# Editing an antibody Fv against a YcfA-like protein

The target was a YcfA-like protein from Marine Group I, with this sequence: MKIKDYPELSWKQIQQVLENKGYVEIQMNEKCYIHLQKDKKNVRIIKVEKVPRLFLQHIINETRIPIEAFVNAK

The starting antibody Fv, numbered sequentially along each chain, was: VH: EVQLQQSGAELVRPGALVKLSCKASGFTVSEFNMHWVKQRPEQGLELIGWILPRFDIIIYDPKFQDKASITADTSSNTAYLQLSSLTSEDTAVYYCARYDGFYIKYWGQGTTLTVSS VL: DIKMTQSPSSMSASLGESVTITCKASRDIYNVLSWYQQKPWKSPKTLIYYTDKLADGVPSRFSGSGSGQDYSLTISSLESDDTATYYCLQTLSDLPTFGSGTKLELK

This is the structural model for those sequences.
Amino acid sequence: MKIKDYPELSWKQIQQVLENKGYVEIQMNEKCYIHLQKDKKNVRIIKVEKVPRLFLQHIINETRIPIEAFVNAK
Amino acid sequence: EVQLQQSGAELVRPGALVKLSCKASGFTVSEFNMHWVKQRPEQGLELIGWILPRFDIIIYDPKFQDKASITADTSSNTAYLQLSSLTSEDTAVYYCARYDGFYIKYWGQGTTLTVSS
Amino acid sequence: DIKMTQSPSSMSASLGESVTITCKASRDIYNVLSWYQQKPWKSPKTLIYYTDKLADGVPSRFSGSGSGQDYSLTISSLESDDTATYYCLQTLSDLPTFGSGTKLELK
């Protein structure tokens, strides 16, 4: 699937997809990033309203969550 | 291939201002957290701060907030560290580095700054 | 601000021995910790990330472990080339912080 087909999601939309897959937010009061963890997999998400498609690609690669879950979150 | 090419050694007088550069190749500087790290002679590594140019996000360690200014120029694919009001405490090697995921993956070769009275 | 307390500050060891360097964080950092090797007059080099994952090209005699606040780097079967200073780094927070470093000398 080409990068141009990736959705443009907010950080909260991405967080919701990860939480639906069992990721849990690490309680932090940080300004720039939110962190989620499931087992030994860690994800960080830049806190912006339009997360770049390349950043979403990195999240997909680390989590192995199918892109369809993110497309449906739109 | 990813490379970070830093500017050459500097010898300056106290009170001066210096601007160090870090030219990136093999990637677009605006898409990554670009870190600046200070190492005084025979001392450890200290983070000065970082920039994520795409979003105009800049974070400084409070110790450097009034000393350092971090910028980037996407047209030249270069990150910069400006240091002001130089003293002997600023004599150090300065590294730029690219942050990948949850660790610093690529390091520049370092720039030696000597502040001599 | 997350403080990293690294120990020991220096050590000597013989070829073929095993050594362990520790870092203690001032709070749980959820395994978001990396280890760096720096040889004299050289840039730092990444050894380990996410506590226990080896960076590309790093020999398996380097290993990392830990959780919560307590983390360790172990170097087994020491070689003369391992003479360097080692640093831990937490990158959980927006302001990453280094440990103070451990200088390792062979013989």

Every structure and binding outcome here came from prediction, and none was measured.

1. Light T91→K, in CDR-L3, was predicted to impair binding severely. The threonine had no steady contact with the target, so lost contacts did not explain why the mutant could not be placed reliably. A long, charged lysine may have fitted poorly where a small polar residue supported the loop. The starting design remained the parent sequence.

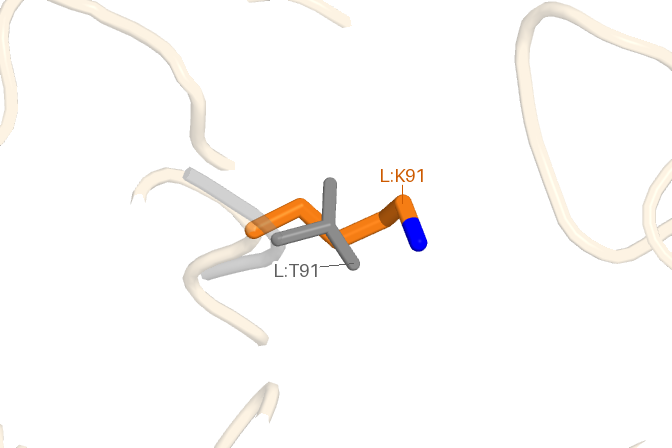
Light T91→K is laid onto the parent's pose, with the old side chain gray and the new one orange; target residues, blue in these close-ups, are too distant to be drawn here. Here and below, any dashes link polar atoms that lie close in one sampled model; the discussion ignores those that don't recur across predictions.

2. With light Y30→E, in CDR-L1, predicted affinity was far lower. The tyrosine had rested against target I26 and made a backbone hydrogen bond to target Q37. Glutamate keeps the backbone but offers a charge where a ring had covered a hydrophobic side chain, a likely reason that no dependable complex emerged. The edit was dropped.

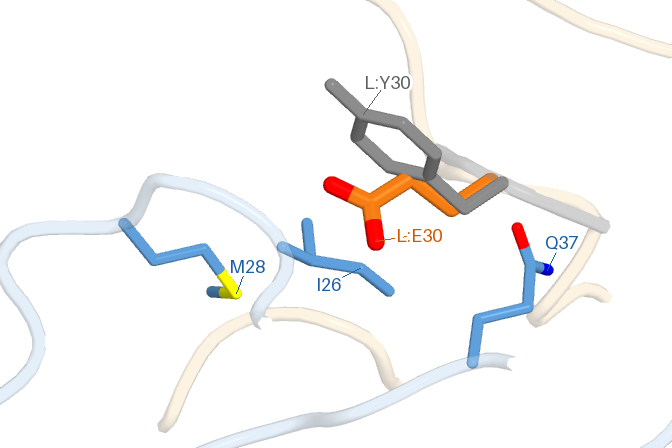
Light Y30→E is laid onto the parent's pose beside target I26, M28 and Q37.

3. Heavy G101→S in CDR-H3, together with light R27→K in CDR-L1, left predicted binding about the same. Serine only grazed target R44, as glycine had, and lysine gave up the arginine's faint contact with target M28. Elsewhere, heavy F55 came to lie against target I46. These modest substitutions apparently neither added nor removed much, and the parent sequence stayed as it was.

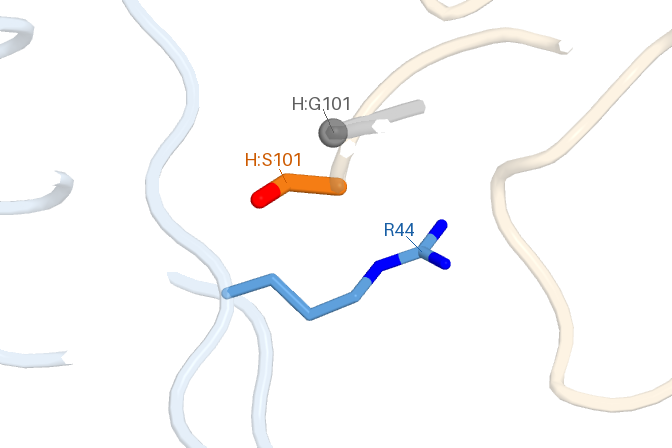
Heavy G101→S is shown with target R44.

4. The mutant combining heavy W50→V in CDR-H2 with light D94→T in CDR-L3 was predicted to bind far worse. The tryptophan had covered target C32 and Y33. The aspartate had sat against target E30 and C32, hydrogen bonding through its backbone to E30 and also to the backbone of target K31 and C32. Both edits thus disturbed the hold on one stretch of the target, and the mutant's placement was uncertain. Their effects could not be separated, and neither was kept.

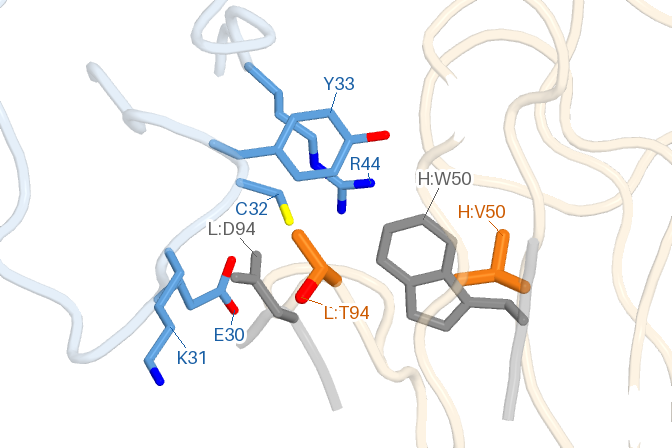
Heavy W50→V and light D94→T appear with target E30, K31, C32, Y33 and R44.

5. Predicted affinity fell sharply with light S93→I, in CDR-L3. The serine had only brushed target M28 and E30, too little contact to explain why the mutant lacked a credible binding mode. One possibility is that a bulkier, branched side chain distorted the loop and displaced its neighbours, light L92 and D94. Serine was retained.

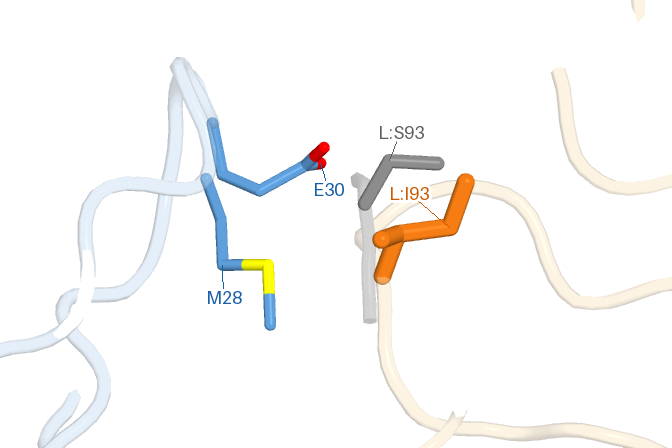
Light S93→I is shown near target M28 and E30.

6. Light L92→Y, also in CDR-L3, was predicted to impair binding greatly. Leucine had nestled against target M28 and H35, whereas the tyrosine mutant gave no trustworthy arrangement to inspect. Tyrosine is longer, flatter and polar at its tip, so it may have been a poor match for a space that suited a compact aliphatic group. The parent sequence kept its leucine.

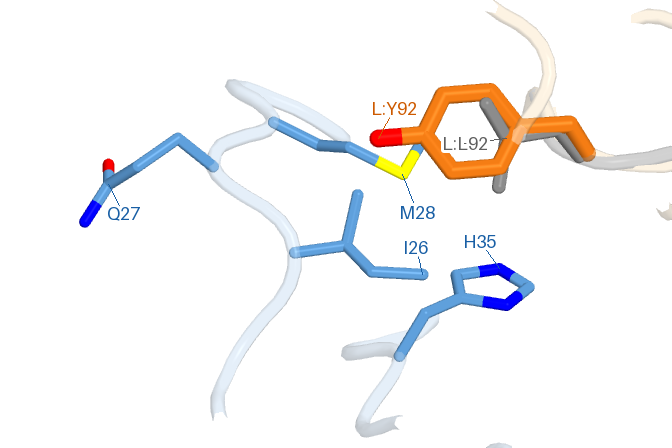
Light L92→Y is overlaid on the parent's pose with target I26, Q27, M28 and H35.

7. The light D94→W mutant had a much lower predicted affinity. The aspartate had been close to the like charge of target E30, so removing it might have seemed attractive. It had also hydrogen bonded to the backbone of target K31 and C32, however, and an indole cannot accept hydrogen bonds as a carboxylate does. That loss or the added bulk could explain why the complex became uncertain. The edit was discarded.

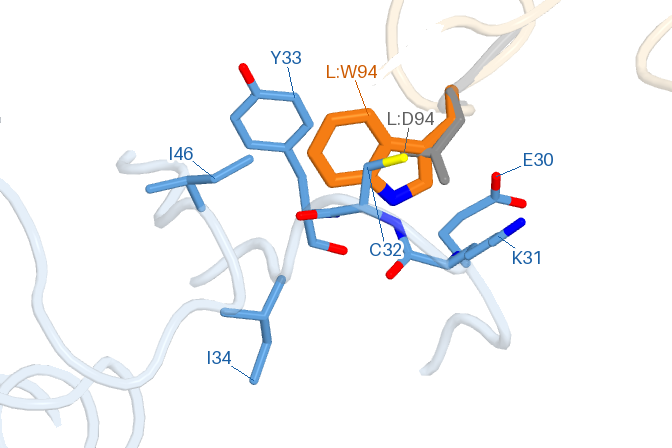
Light D94→W is laid onto the parent's pose among target E30, K31, C32, Y33, I34 and I46.

8. With light T91→V, the antibody was predicted to bind far worse. As with lysine, no reliable pose was found, and the threonine had no steady target contact to account for it. Valine is nearly the same size as threonine but has a methyl in place of the hydroxyl. Together the two mutants suggested that this hydroxyl helped to organize CDR-L3, and threonine stayed.

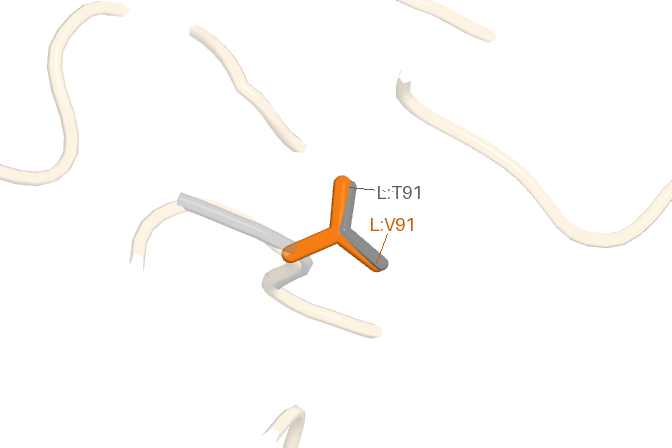
Light T91→V is overlaid on the parent's pose, with no target residue near enough to be drawn.

9. Light D94→F was predicted to impair binding, though less drastically than tryptophan. The mutant's contacts were too uncertain to read. A phenyl ring has no polar atoms to offer the backbone of target K31 and C32, which supported the idea that the aspartate's hydrogen bonds outweighed its repulsion from target E30. The parent sequence was unchanged.

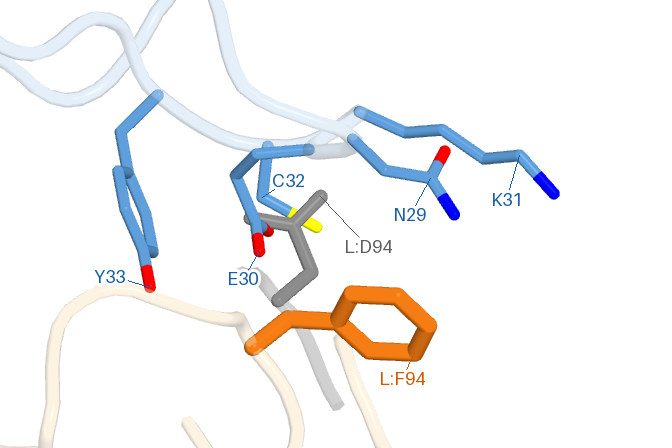
Light D94→F appears with target N29, E30, K31, C32 and Y33.

10. Heavy Y99→F and heavy G101→F, both in CDR-H3, were together predicted to improve binding. At heavy 99, the ring lay against target R44 with or without its hydroxyl. At heavy 101, where glycine had scarcely reached that arginine, phenylalanine made a backbone hydrogen bond to it and settled against the target's helical residues F55 and H58. This new aromatic packing was a plausible source of the gain, although this mutant alone could not divide the credit. Both edits entered the parent sequence.

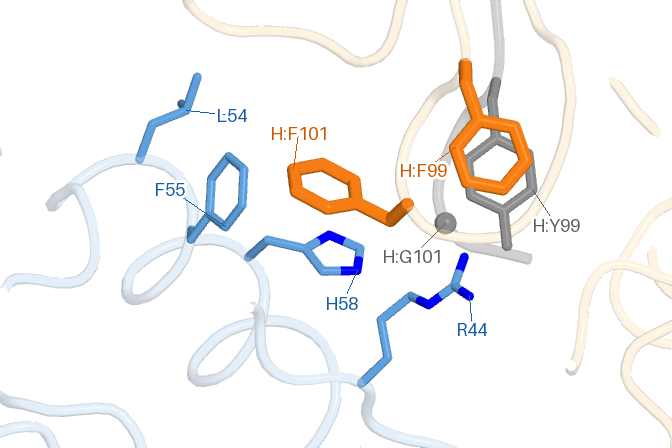
Heavy Y99→F and G101→F are shown with target R44, L54, F55 and H58.

11. Against the updated parent sequence, light D94→H lowered predicted affinity. Histidine kept the packing and backbone hydrogen bond with target E30 and added a hydrogen bond to it. It lost the contact with target C32, however, along with the bonds that aspartate by then made to the backbone of target K31, C32 and Y33. Heavy W50, L52 and F99 also parted from target C32, I46 and R44 respectively, while heavy F55 picked up I46. Relieving the charge repulsion seemed a poor trade for the backbone bonds, and aspartate stayed.

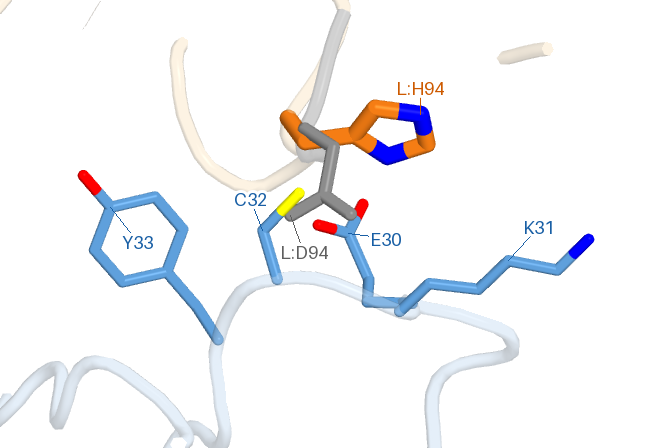
Light D94→H is shown beside target E30, K31, C32 and Y33.

12. The heavy F101→P mutant was predicted to bind worse. Proline preserved the backbone hydrogen bond to target R44, but its small ring did not reach target F55 or H58. This suggested that phenylalanine's packing mattered in its own right, although proline may also have constrained the loop. The edit was not carried forward.

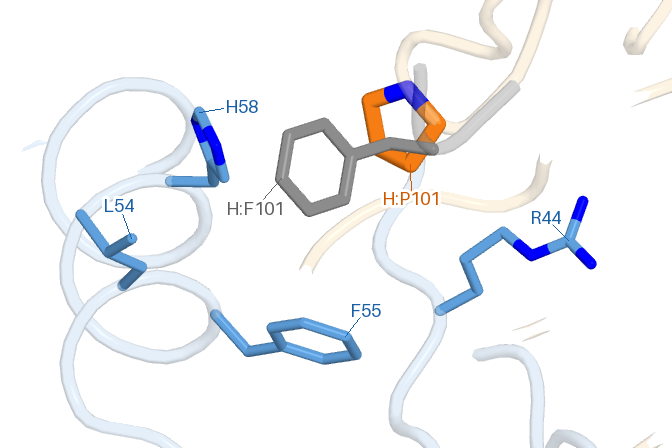
Heavy F101→P appears with target R44, L54, F55 and H58.

13. Heavy F101→Y left predicted affinity essentially unchanged. Tyrosine held on to target F55 and H58 and kept the backbone hydrogen bond to target R44. It also leaned against R44 and bonded to that residue's backbone, while heavy F32 lost touch with target L54. Either aromatic ring appeared to serve, with no net benefit from the added polar contact, so the parent sequence kept phenylalanine.

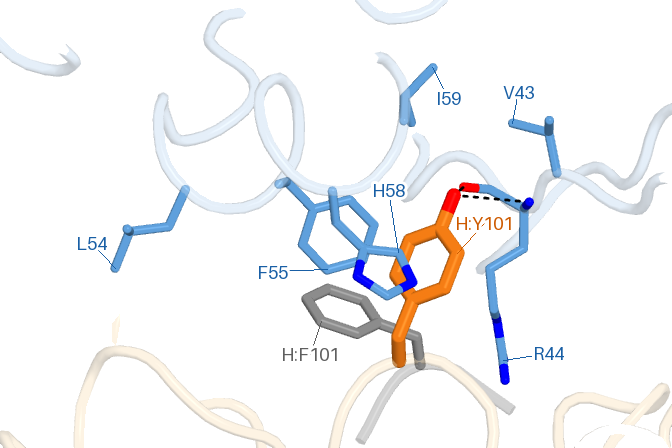
Heavy F101→Y is shown among target V43, R44, L54, F55, H58 and I59.

14. Predicted affinity was higher with heavy L52→F, in CDR-H2. Leucine had contacted target I46, and phenylalanine kept that contact while extending to target F55. Across the interface, light Y50 gained packing and a hydrogen bond with target N42. The larger ring probably covered more of the hydrophobic surface next to that held by heavy F101. This mutant became the parent sequence.

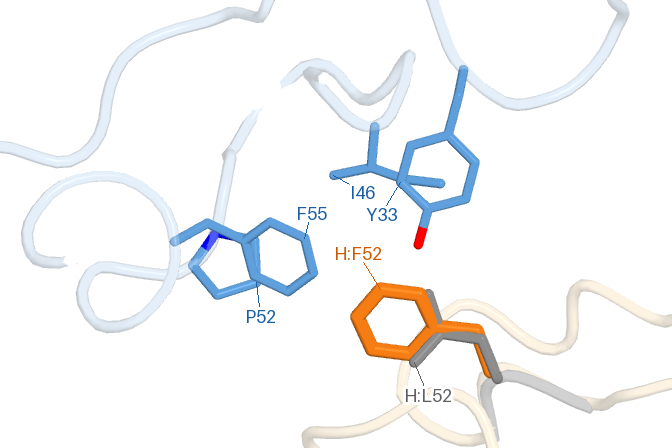
Heavy L52→F is shown with target Y33, I46, P52 and F55.

15. Pairing heavy F52→S with light D94→I was predicted to impair binding severely. Serine was presumably too small and polar to replace the ring against target I46 and F55, and isoleucine's side chain could not hydrogen bond to the backbone of target K31, C32 and Y33. No convincing complex was obtained, and either edit or both could have been responsible. Neither was adopted.

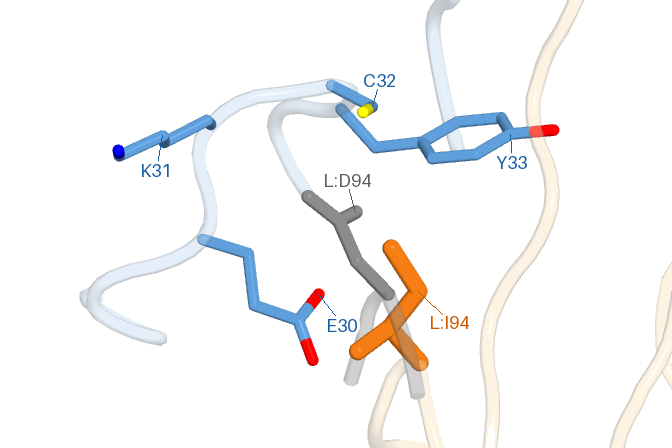
Light D94→I appears beside target E30, K31, C32 and Y33.

16. The mutant carrying light V32→Y, in CDR-L1, was predicted to bind better. Valine had made only glancing contact with target N42, whereas tyrosine lay across the target's strand residues H35, N42 and R44. A broad ring with a polar tip plausibly suited these flat, polar side chains. Elsewhere, heavy F101 reached target L54 and heavy F102 met target H58, while heavy I57 left target C32 and I46 and heavy F99 left target R44. The edit joined the parent sequence.

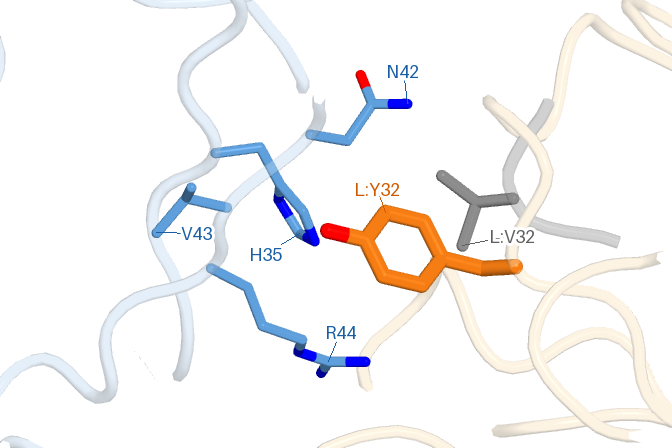
Light V32→Y is shown with target H35, N42, V43 and R44.

17. With heavy F101→A, predicted affinity was lower. Phenylalanine had spanned target L54, F55 and H58; alanine touched only F55 of these, though it made a backbone hydrogen bond to target R44. Heavy N33 lost its hydrogen bond to target Y33, light Y30 lost its hold on target I26 and N42, and heavy R54 came near the like charge of target K50. New packing of heavy I59 on target K31 and heavy D100 on target L54 apparently did not compensate. As with proline, the result pointed to a need for an aromatic ring, and phenylalanine stayed.

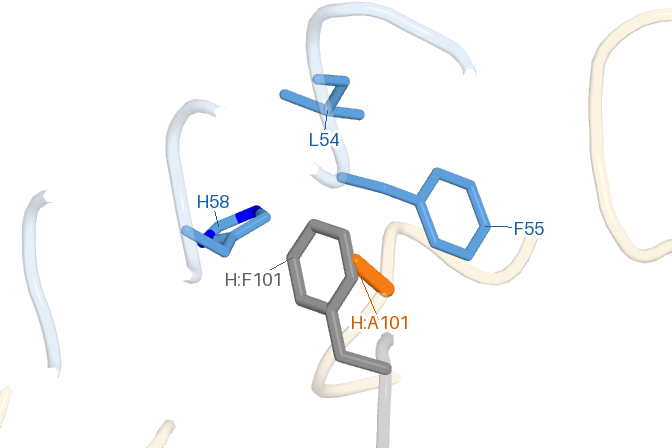
Heavy F101→A appears with target L54, F55 and H58.

The best design overall was mutant 16, which carried heavy L52→F, Y99→F and G101→F together with light V32→Y. It was predicted to bind far better than the starting antibody, and its interface was modelled with confidence.

Its sequence was: VH: EVQLQQSGAELVRPGALVKLSCKASGFTVSEFNMHWVKQRPEQGLELIGWIFPRFDIIIYDPKFQDKASITADTSSNTAYLQLSSLTSEDTAVYYCARFDFFYIKYWGQGTTLTVSS VL: DIKMTQSPSSMSASLGESVTITCKASRDIYNYLSWYQQKPWKSPKTLIYYTDKLADGVPSRFSGSGSGQDYSLTISSLESDDTATYYCLQTLSDLPTFGSGTKLELK

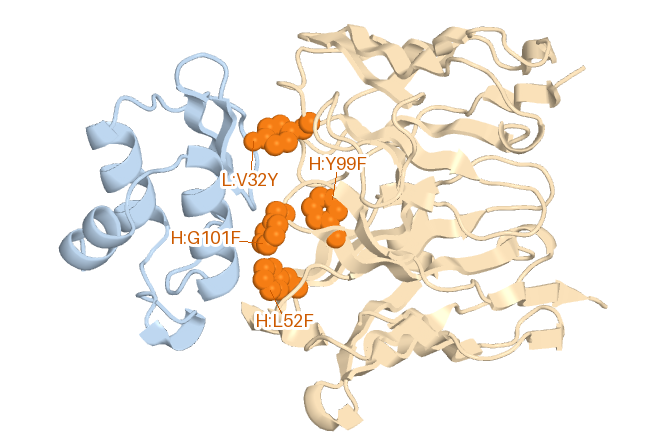
The whole final complex is shown with the target pale blue, the binder pale orange and the side chains that differ from the start as orange spheres.

Against this target, the predictions favored aromatic rings where they could reach additional surface. Heavy 101 did best with phenylalanine or tyrosine against the target helix bearing F55 and H58. Phenylalanine at heavy 52 bridged target I46 and F55, and tyrosine at light 32 covered target H35, N42 and R44. Heavy Y99→F was never tested alone, so its contribution remained unknown.

The predictions also favored keeping the light chain's existing anchors: tyrosine at 30 against target I26, leucine at 92 against target M28 and H35, and aspartate at 94, bonded to the backbone of target K31 and C32 despite the nearby target E30. Heavy W50 covered target C32 and Y33, but was changed only as part of a pair. Other modelled contacts went untested, including heavy N33 with target Y33, heavy F55 with target V48 and P52, light Y50 with target N42, and a salt bridge from heavy R54 to target E8.

The changes to avoid, by these predictions, were shrinking heavy 101, putting glutamate at light 30 and disturbing CDR-L3. Every mutant with an edit in light 91 to 94 was predicted to bind worse, even at T91 and S93, which had little target contact at the start. The favored binder kept small hydroxyl-bearing side chains at those two positions, left that loop intact and gained its extra packing from the other CDRs.